# Side-chain swaps in a minibinder against a MarR-type protein

A glutamate stands out at this site on an HTH marR-type domain-containing protein from Paenibacillaceae, placing a negative charge beside a largely hydrophobic surface. The starting design, a helical minibinder of 77 residues, was modelled against both.

Target sequence: MENEKMNILITNWLSLTQIQMSIANKLEAVLQDKHQLSLKEFYLLLFLFEAPDKKLKLQQLEDMVGLSQSAISRLVSRFEAKGCGALKRDICQDDRRAVYTSLTDIGEEKLDKALVTFKTVLAKEFSGEEFQSLLQKLIYQNSK

Starting binder sequence: MPKLTKAEEKRIKEVMFRNGIPFFSDAAEDLNGEDDPVRAFYKFQALQAANAGRASSDPEAREVGDFLFERLKEVLQ

Predicted structure:
Amino acid sequence: MENEKMNILITNWLSLTQIQMSIANKLEAVLQDKHQLSLKEFYLLLFLFEAPDKKLKLQQLEDMVGLSQSAISRLVSRFEAKGCGALKRDICQDDRRAVYTSLTDIGEEKLDKALVTFKTVLAKEFSGEEFQSLLQKLIYQNSK
Amino acid sequence: MPKLTKAEEKRIKEVMFRNGIPFFSDAAEDLNGEDDPVRAFYKFQALQAANAGRASSDPEAREVGDFLFERLKEVLQ
């Protein structure tokens, strides 16, 4: 009985992981094809848009996107460059050691277009009841 | 079905972002709607945020994560 419960937990976790990886791979492919964005780059734009003040510090972006400081700094620099202009950096006037990254109007437009694609892919991938049932099972098991 | 108030959403978002945990305004609003594929995504994102908060070293993030997790159980049943 304990082994059976453990096997179910492991199986549900592996299934969730495989579904998440499969959807992430599909999102990556379509975002790259239609918008020249990696999935991580898309999330960076989305998190900036969703941030309470529409801006985030570099450390917050590292934590949320799941990339190293150097990788995040490279992405921000690429999006800030004149050929893109999707991001800008500002020094806080009240605390000059605080540097924030935020979306420009170009960045918001880029995100708006990519978000339509993102939601369309998700709607297709999440249409099945199997994913909903798996989520409920995982939540139920974690509530004990 | 219980719905997050705007005050609850604001607090959850502030605590989560302070701790580097993504949380989306659309996820908070859409938790209480009818199930469709987009709502499934928002429920999944909210579950990820709740679990990350529950695992945080910040006690406020743990409290917020527990609160969100309990609301998810109500919506997903």

All structures and outcomes here were computed, so they are plausible predictions that no experiment has checked. Each mutant was made from the best design so far and compared with it.

## F17L

Binder Phe17, in helix 1, lay against target Glu50, Ala51, Pro52, Leu56 and Met64, with a backbone hydrogen bond to Gln60. The predicted verdict on swapping it for leucine was a loss. The mutant could not be placed reliably, which suggested that leucine filled this broad patch less well than the ring.

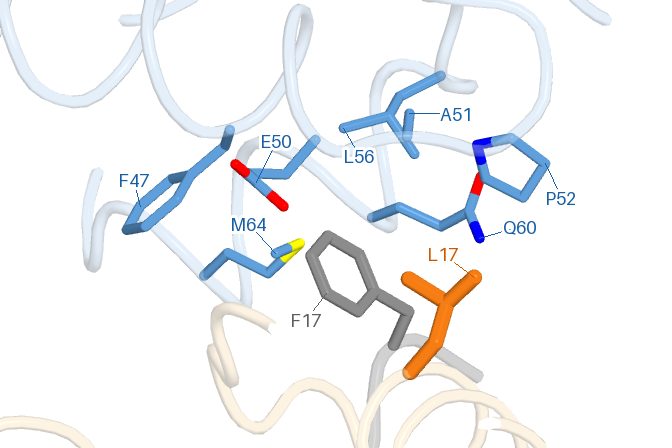
F17L near target Glu50, Leu56 and Met64, with the old side chain gray, the new one orange and target residues blue. The close-ups each come from a single predicted structure, whose polar contacts are dashed; the description keeps to bonds found in a majority of the models.

## L76Y

Tyrosine replaced binder Leu76, which touched target Ile139 from helix 4. For predicted binding, the swap was neutral, and leucine stayed. The mutant's pose was uncertain, so no contacts explained the tie.

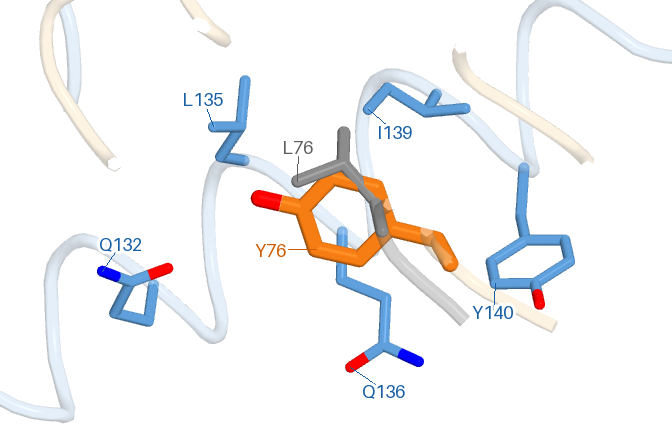
L76Y beside target Leu135, Gln136 and Ile139.

## F44Y

Binder Phe44, resting on target Leu16 and Leu135 from helix 3, became tyrosine. The modelled interaction kept about the strength of the best design so far. Tyrosine met target Leu135, Leu138 and Ile139, apparently trading one hydrophobic contact surface for a comparable one, and was not kept.

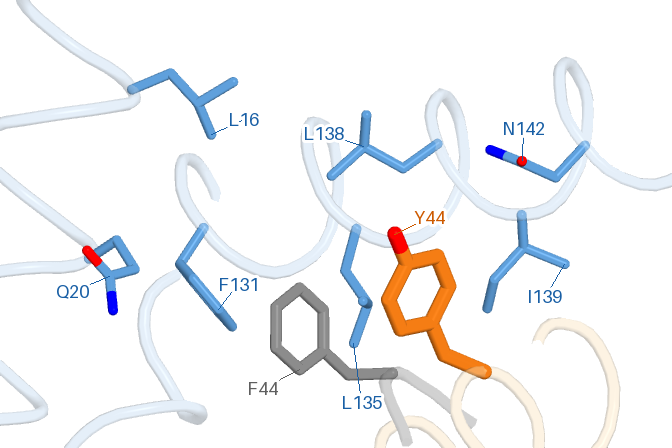
F44Y among target Leu16, Leu135, Leu138 and Ile139.

## G20F

Phenylalanine replaced binder Gly20, a loop residue that only grazed target Met64. With this swap, the binder was predicted to grip worse. No dependable pose emerged; the loop may have needed glycine's flexibility or lacked room for a ring.

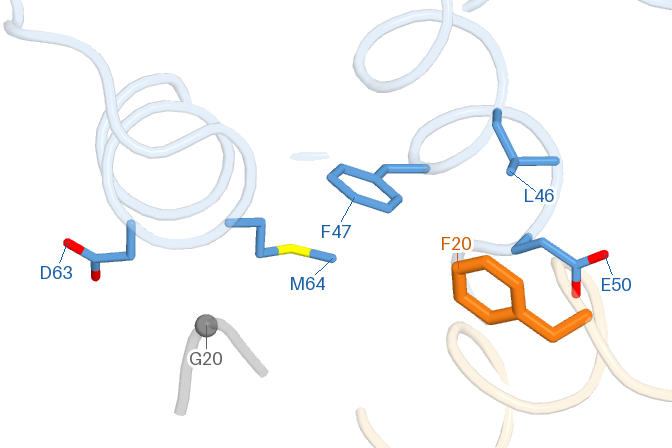
G20F laid onto the earlier design's pose, near target Phe47, Asp63 and Met64.

## F24T and F41Y

Binder Phe24, a loop residue against target Leu46, Phe47 and Glu50, became threonine. Binder Phe41, in helix 3 against target Phe118, Leu122 and Phe126, became tyrosine. Against the best design so far, the pair likely won on binding, and both were carried forward.

Thr24 touched only target Glu50, while Tyr41 kept the ring's packing and added a hydrogen bond to target Tyr43. Elsewhere, binder Phe17 reached target Phe47. Giving the target's hydroxyl a partner plausibly helped, but this mutant could not separate the two swaps.

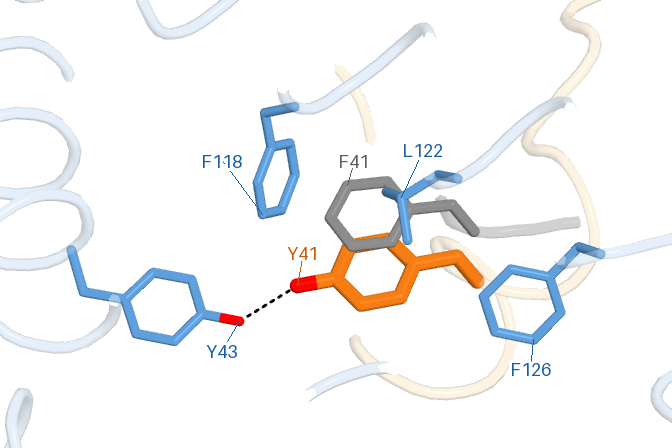
F41Y with target Tyr43, Phe118, Leu122 and Phe126.

## F44H

Histidine replaced binder Phe44, which now lay on target Gln20 and Phe131. Predicted binding moved sharply upward, and the swap was kept.

His44 held both contacts and added target Leu16 and Leu135, while binder Asp35 gained a hydrogen bond to target Gln132. A compact polar ring probably suited this mix of amide and hydrophobic neighbours better than the larger phenylalanine or, in an earlier background, tyrosine.

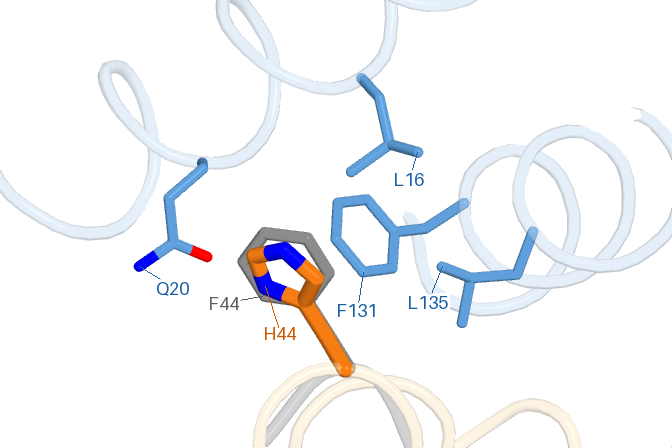
F44H among target Leu16, Gln20, Phe131 and Leu135.

## Y41V

Valine replaced binder Tyr41, which hydrogen-bonded to target Tyr43 and leaned on Phe118, Leu122 and Phe126. The computed verdict was a heavy loss. The mutant had no convincing placement, probably because valine had neither the reach nor the hydroxyl for those partners.

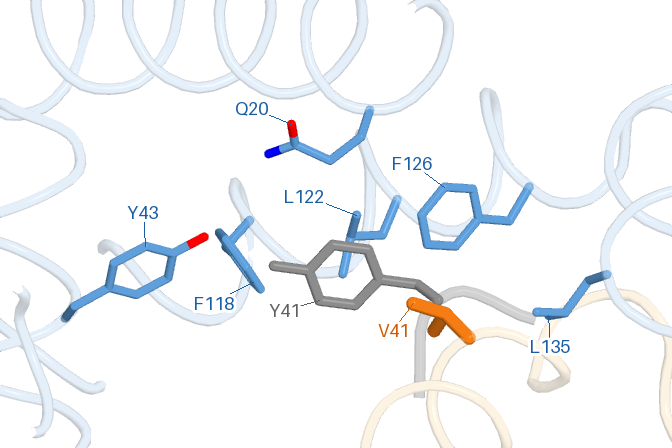
Y41V facing target Tyr43, Phe118, Leu122 and Phe126.

## D26I and L47V

Binder Asp26, salt-bridged from helix 2 to target Lys119, became isoleucine, and binder Leu47, on target Ile139, became valine. For predicted binding, the pair was strongly detrimental.

Ile26 still touched target Lys119 but could not pair with its charge, and Val47 met target Ile139 and Asn142. Binder Asp35 and Ala40 lost contact with target Gln132. The missing salt bridge was a plausible cause, though neither swap was tried alone.

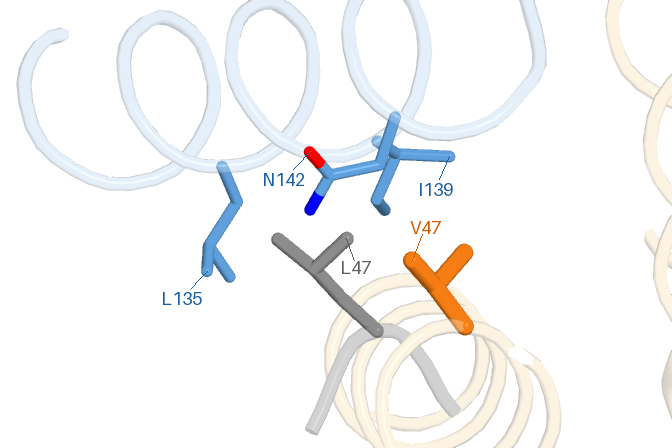
L47V beside target Leu135, Ile139 and Asn142.

## F17V

Valine replaced binder Phe17, whose patch on the target now included Phe47. The modelled interaction lost much of its strength against the best design so far. No trustworthy pose remained, consistent with a small aliphatic side chain leaving the patch uncovered.

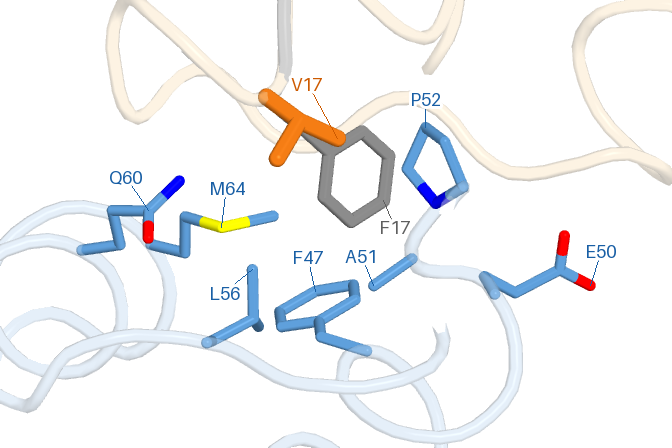
F17V laid onto the earlier design's pose, near target Phe47, Leu56 and Met64.

## Y42V

Binder Tyr42, which only brushed target Phe118, Lys119 and Leu122, became valine. With Y42V, the binder was expected to grip far worse.

Val42 made no lasting target contact, and other contacts slipped, including binder Phe17 on target Phe47 and binder Asp35 on target Gln132. The tyrosine may have braced helix 3, a role for which the short, beta-branched valine is poorly suited.

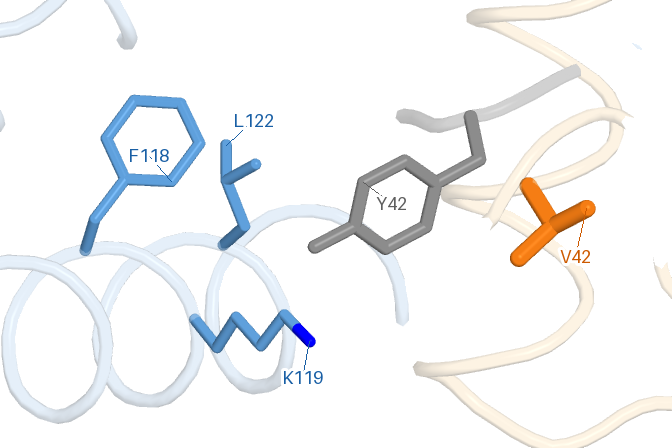
Y42V near target Phe118, Lys119 and Leu122.

## Y41I

Isoleucine replaced binder Tyr41, the partner of target Tyr43 and the hydrophobic cluster around Leu122. Against the best design so far, it likely lost on binding by a wide margin. As with valine, the pose was unresolved, suggesting that hydrophobicity alone could not stand in for tyrosine.

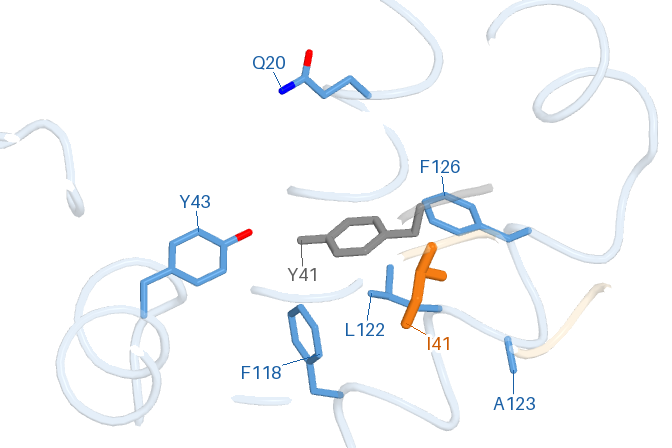
Y41I facing target Tyr43, Phe118, Leu122 and Phe126.

## D30A

Binder Asp30, in helix 2, had no persistent contact with the target and became alanine. Per the model, binding moved steeply upward, and the swap was carried forward.

Ala30 made no lasting contact either. However, binder Tyr41 reached target Ile23, binder Tyr42 settled on target Leu122, and binder Lys13 met target Pro52 while losing its hydrogen bond to the backbone of target Glu50. The effect was presumably indirect: alanine favors helices more than aspartate does and may have steadied the fold.

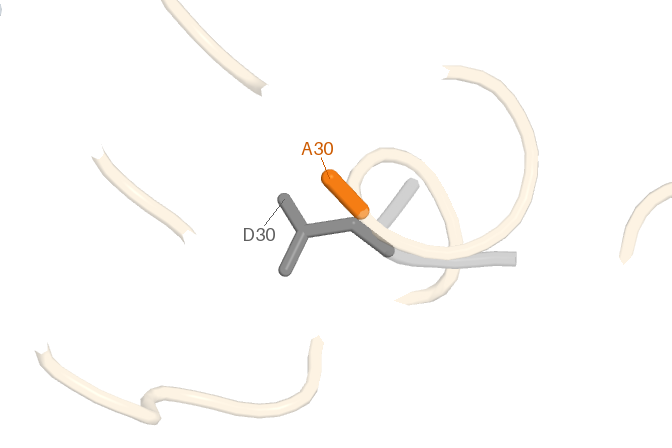
D30A, with no target residue close enough to be drawn.

## K13A

Alanine replaced binder Lys13, which formed a salt bridge from helix 1 to target Glu50 and touched Pro52. The predicted verdict was a large loss. The binder could not be positioned with confidence, possibly because the glutamate had lost its charged partner.

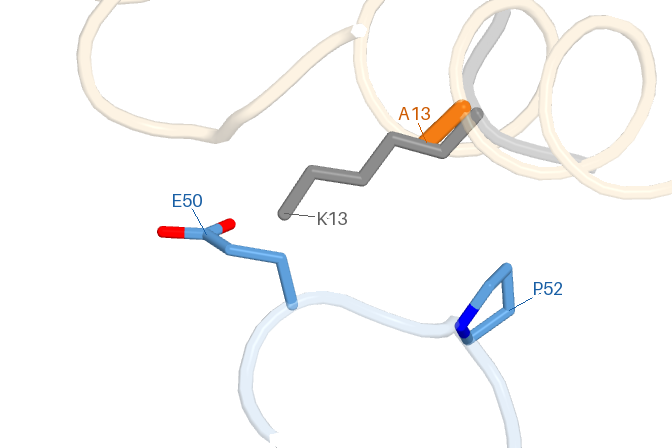
K13A laid onto the earlier design's pose, beside target Glu50 and Pro52.

## K13R and Y41F

Binder Lys13, paired with target Glu50, became arginine, and binder Tyr41, bonded to target Tyr43, returned to phenylalanine. For modelled binding, the combination was highly detrimental.

Arg13 kept the salt bridge and bonded to the backbone of target Glu50, but left Pro52. Phe41 stayed on target Phe118, Leu122 and Phe126 but lost Tyr43 and Ile23. Either swap could have contributed.

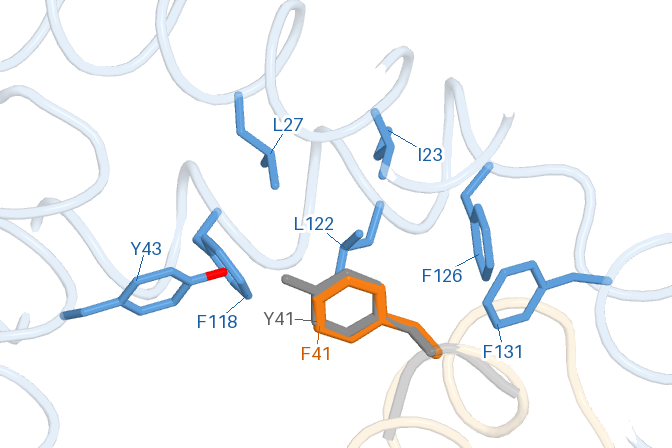
Y41F among target Ile23, Tyr43, Phe118, Leu122 and Phe126.

## T24R and S25N

Binder Thr24, by now against target Leu46, Phe47 and Glu50, became arginine. Binder Ser25, whose backbone and side chain both hydrogen-bonded to target Glu50, became asparagine. The computed interaction was much weaker than that of the best design so far. No clear pose was found; the larger side chains may have crowded the fit around the glutamate.

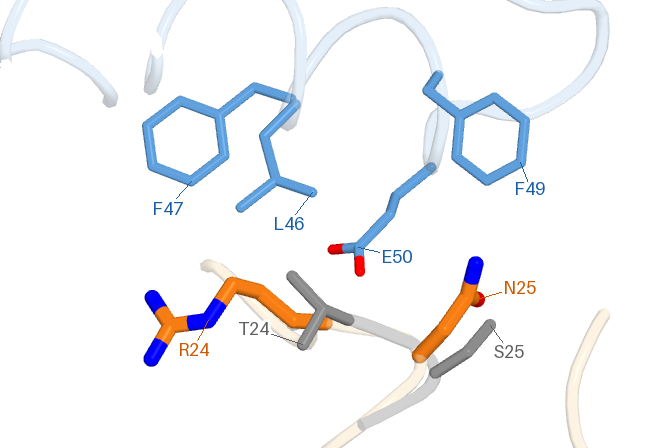
T24R and S25N near target Leu46, Phe47 and Glu50.

## F17I

Isoleucine replaced binder Phe17, which spanned target Phe47, Glu50, Ala51, Pro52, Leu56 and Met64. This binder was predicted to grip far worse. Ile17 touched target Ala51, Leu56, Gln60 and Met64, but lost the rest of the patch and the backbone hydrogen bond to Gln60. The breadth of the ring again seemed to matter.

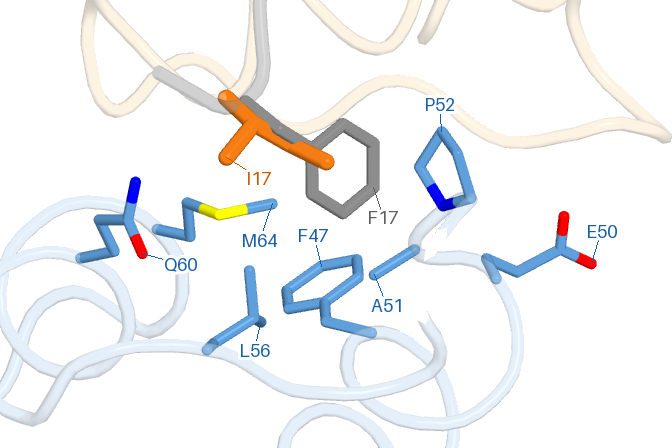
F17I among target Ala51, Leu56, Gln60 and Met64.

## F17A and L76F

Binder Phe17, on that same patch, became alanine. Binder Leu76, now along target Gln132, Leu135, Gln136 and Ile139, became phenylalanine. Against the best design so far, the pair likely lost heavily on binding. The mutant lacked a reliable pose. Earlier swaps at position 17 made the missing ring a suspect, but a cost from L76F could not be excluded.

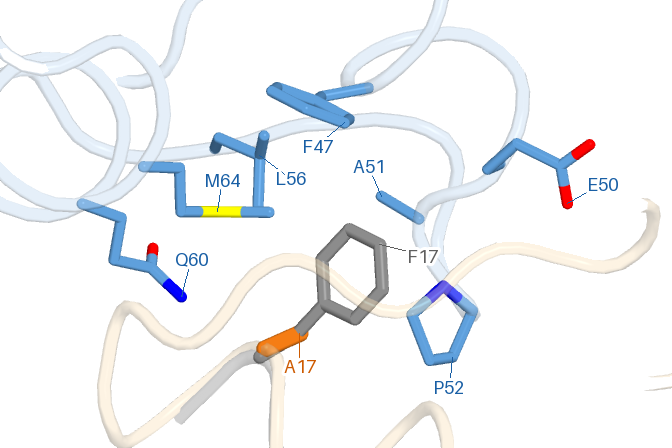
F17A laid onto the earlier design's pose, near target Phe47, Pro52 and Met64.

## P22M and T24N

Binder Pro22, on target Phe47 and Met64, became methionine, and binder Thr24, on target Leu46, Phe47 and Glu50, became asparagine. Modelled binding moved far downward. The complex took no well-defined arrangement. Losing proline's rigidity or threonine's methyl group might have unsettled this loop.

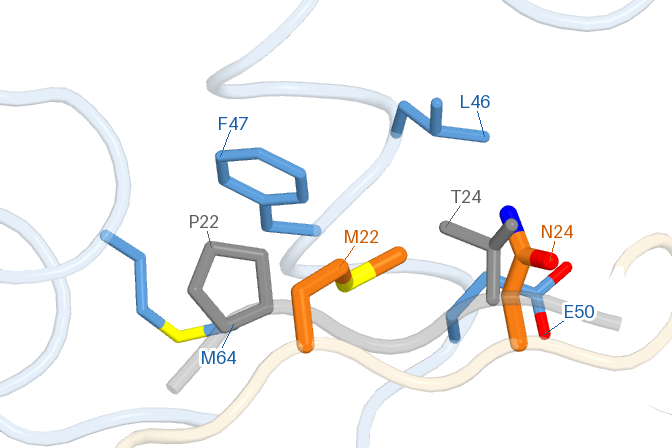
P22M and T24N beside target Leu46, Phe47, Glu50 and Met64.

## Y41F

Binder Tyr41, bonded to target Tyr43 and nestled against Ile23, Phe118, Leu122 and Phe126, became phenylalanine with no accompanying swap. The predicted verdict was a loss.

Phe41 kept most of the packing but lost target Ile23 and the bond to Tyr43, and a new hydrogen bond from binder His44 to target Gln20 evidently did not compensate. Because only the hydroxyl was removed, this mutant supported a contribution beyond that of the ring.

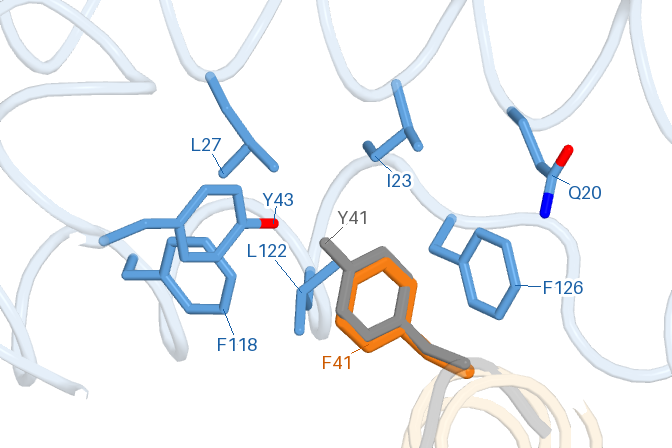
Y41F with target Gln20, Ile23, Tyr43 and Leu122.

## What the predictions favor

The best design overall carried F24T, F41Y, F44H and D30A, and was predicted to bind far better than the start.

Final binder sequence: MPKLTKAEEKRIKEVMFRNGIPFTSDAAEALNGEDDPVRAYYKHQALQAANAGRASSDPEAREVGDFLFERLKEVLQ

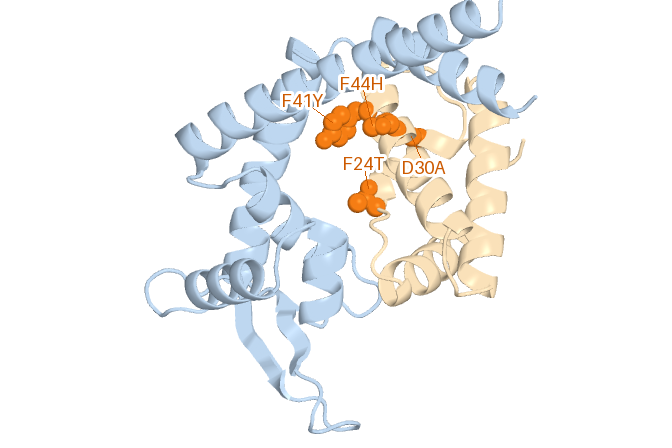
The final complex, with the target pale blue, the binder pale orange and side chains that differ from the start as orange spheres.

The predictions favor two aromatic anchors on the binder: phenylalanine at 17, covering the target patch around Leu56 and Met64, and tyrosine at 41, filling the cluster around target Leu122 while bonding to target Tyr43. Smaller aliphatic residues fared poorly at both. Binder position 44 did best with histidine, a compact polar ring beside target Gln20.

Around target Glu50, the predictions favor keeping binder Lys13 and the compact Pro22, Thr24 and Ser25, with binder Asp26 opposite target Lys119. Apart from Lys13, that advice rests on paired swaps. At and beyond the edge of the interface, they favor alanine over aspartate at binder position 30, and argue against a bulky ring at 20 or valine in place of Tyr42.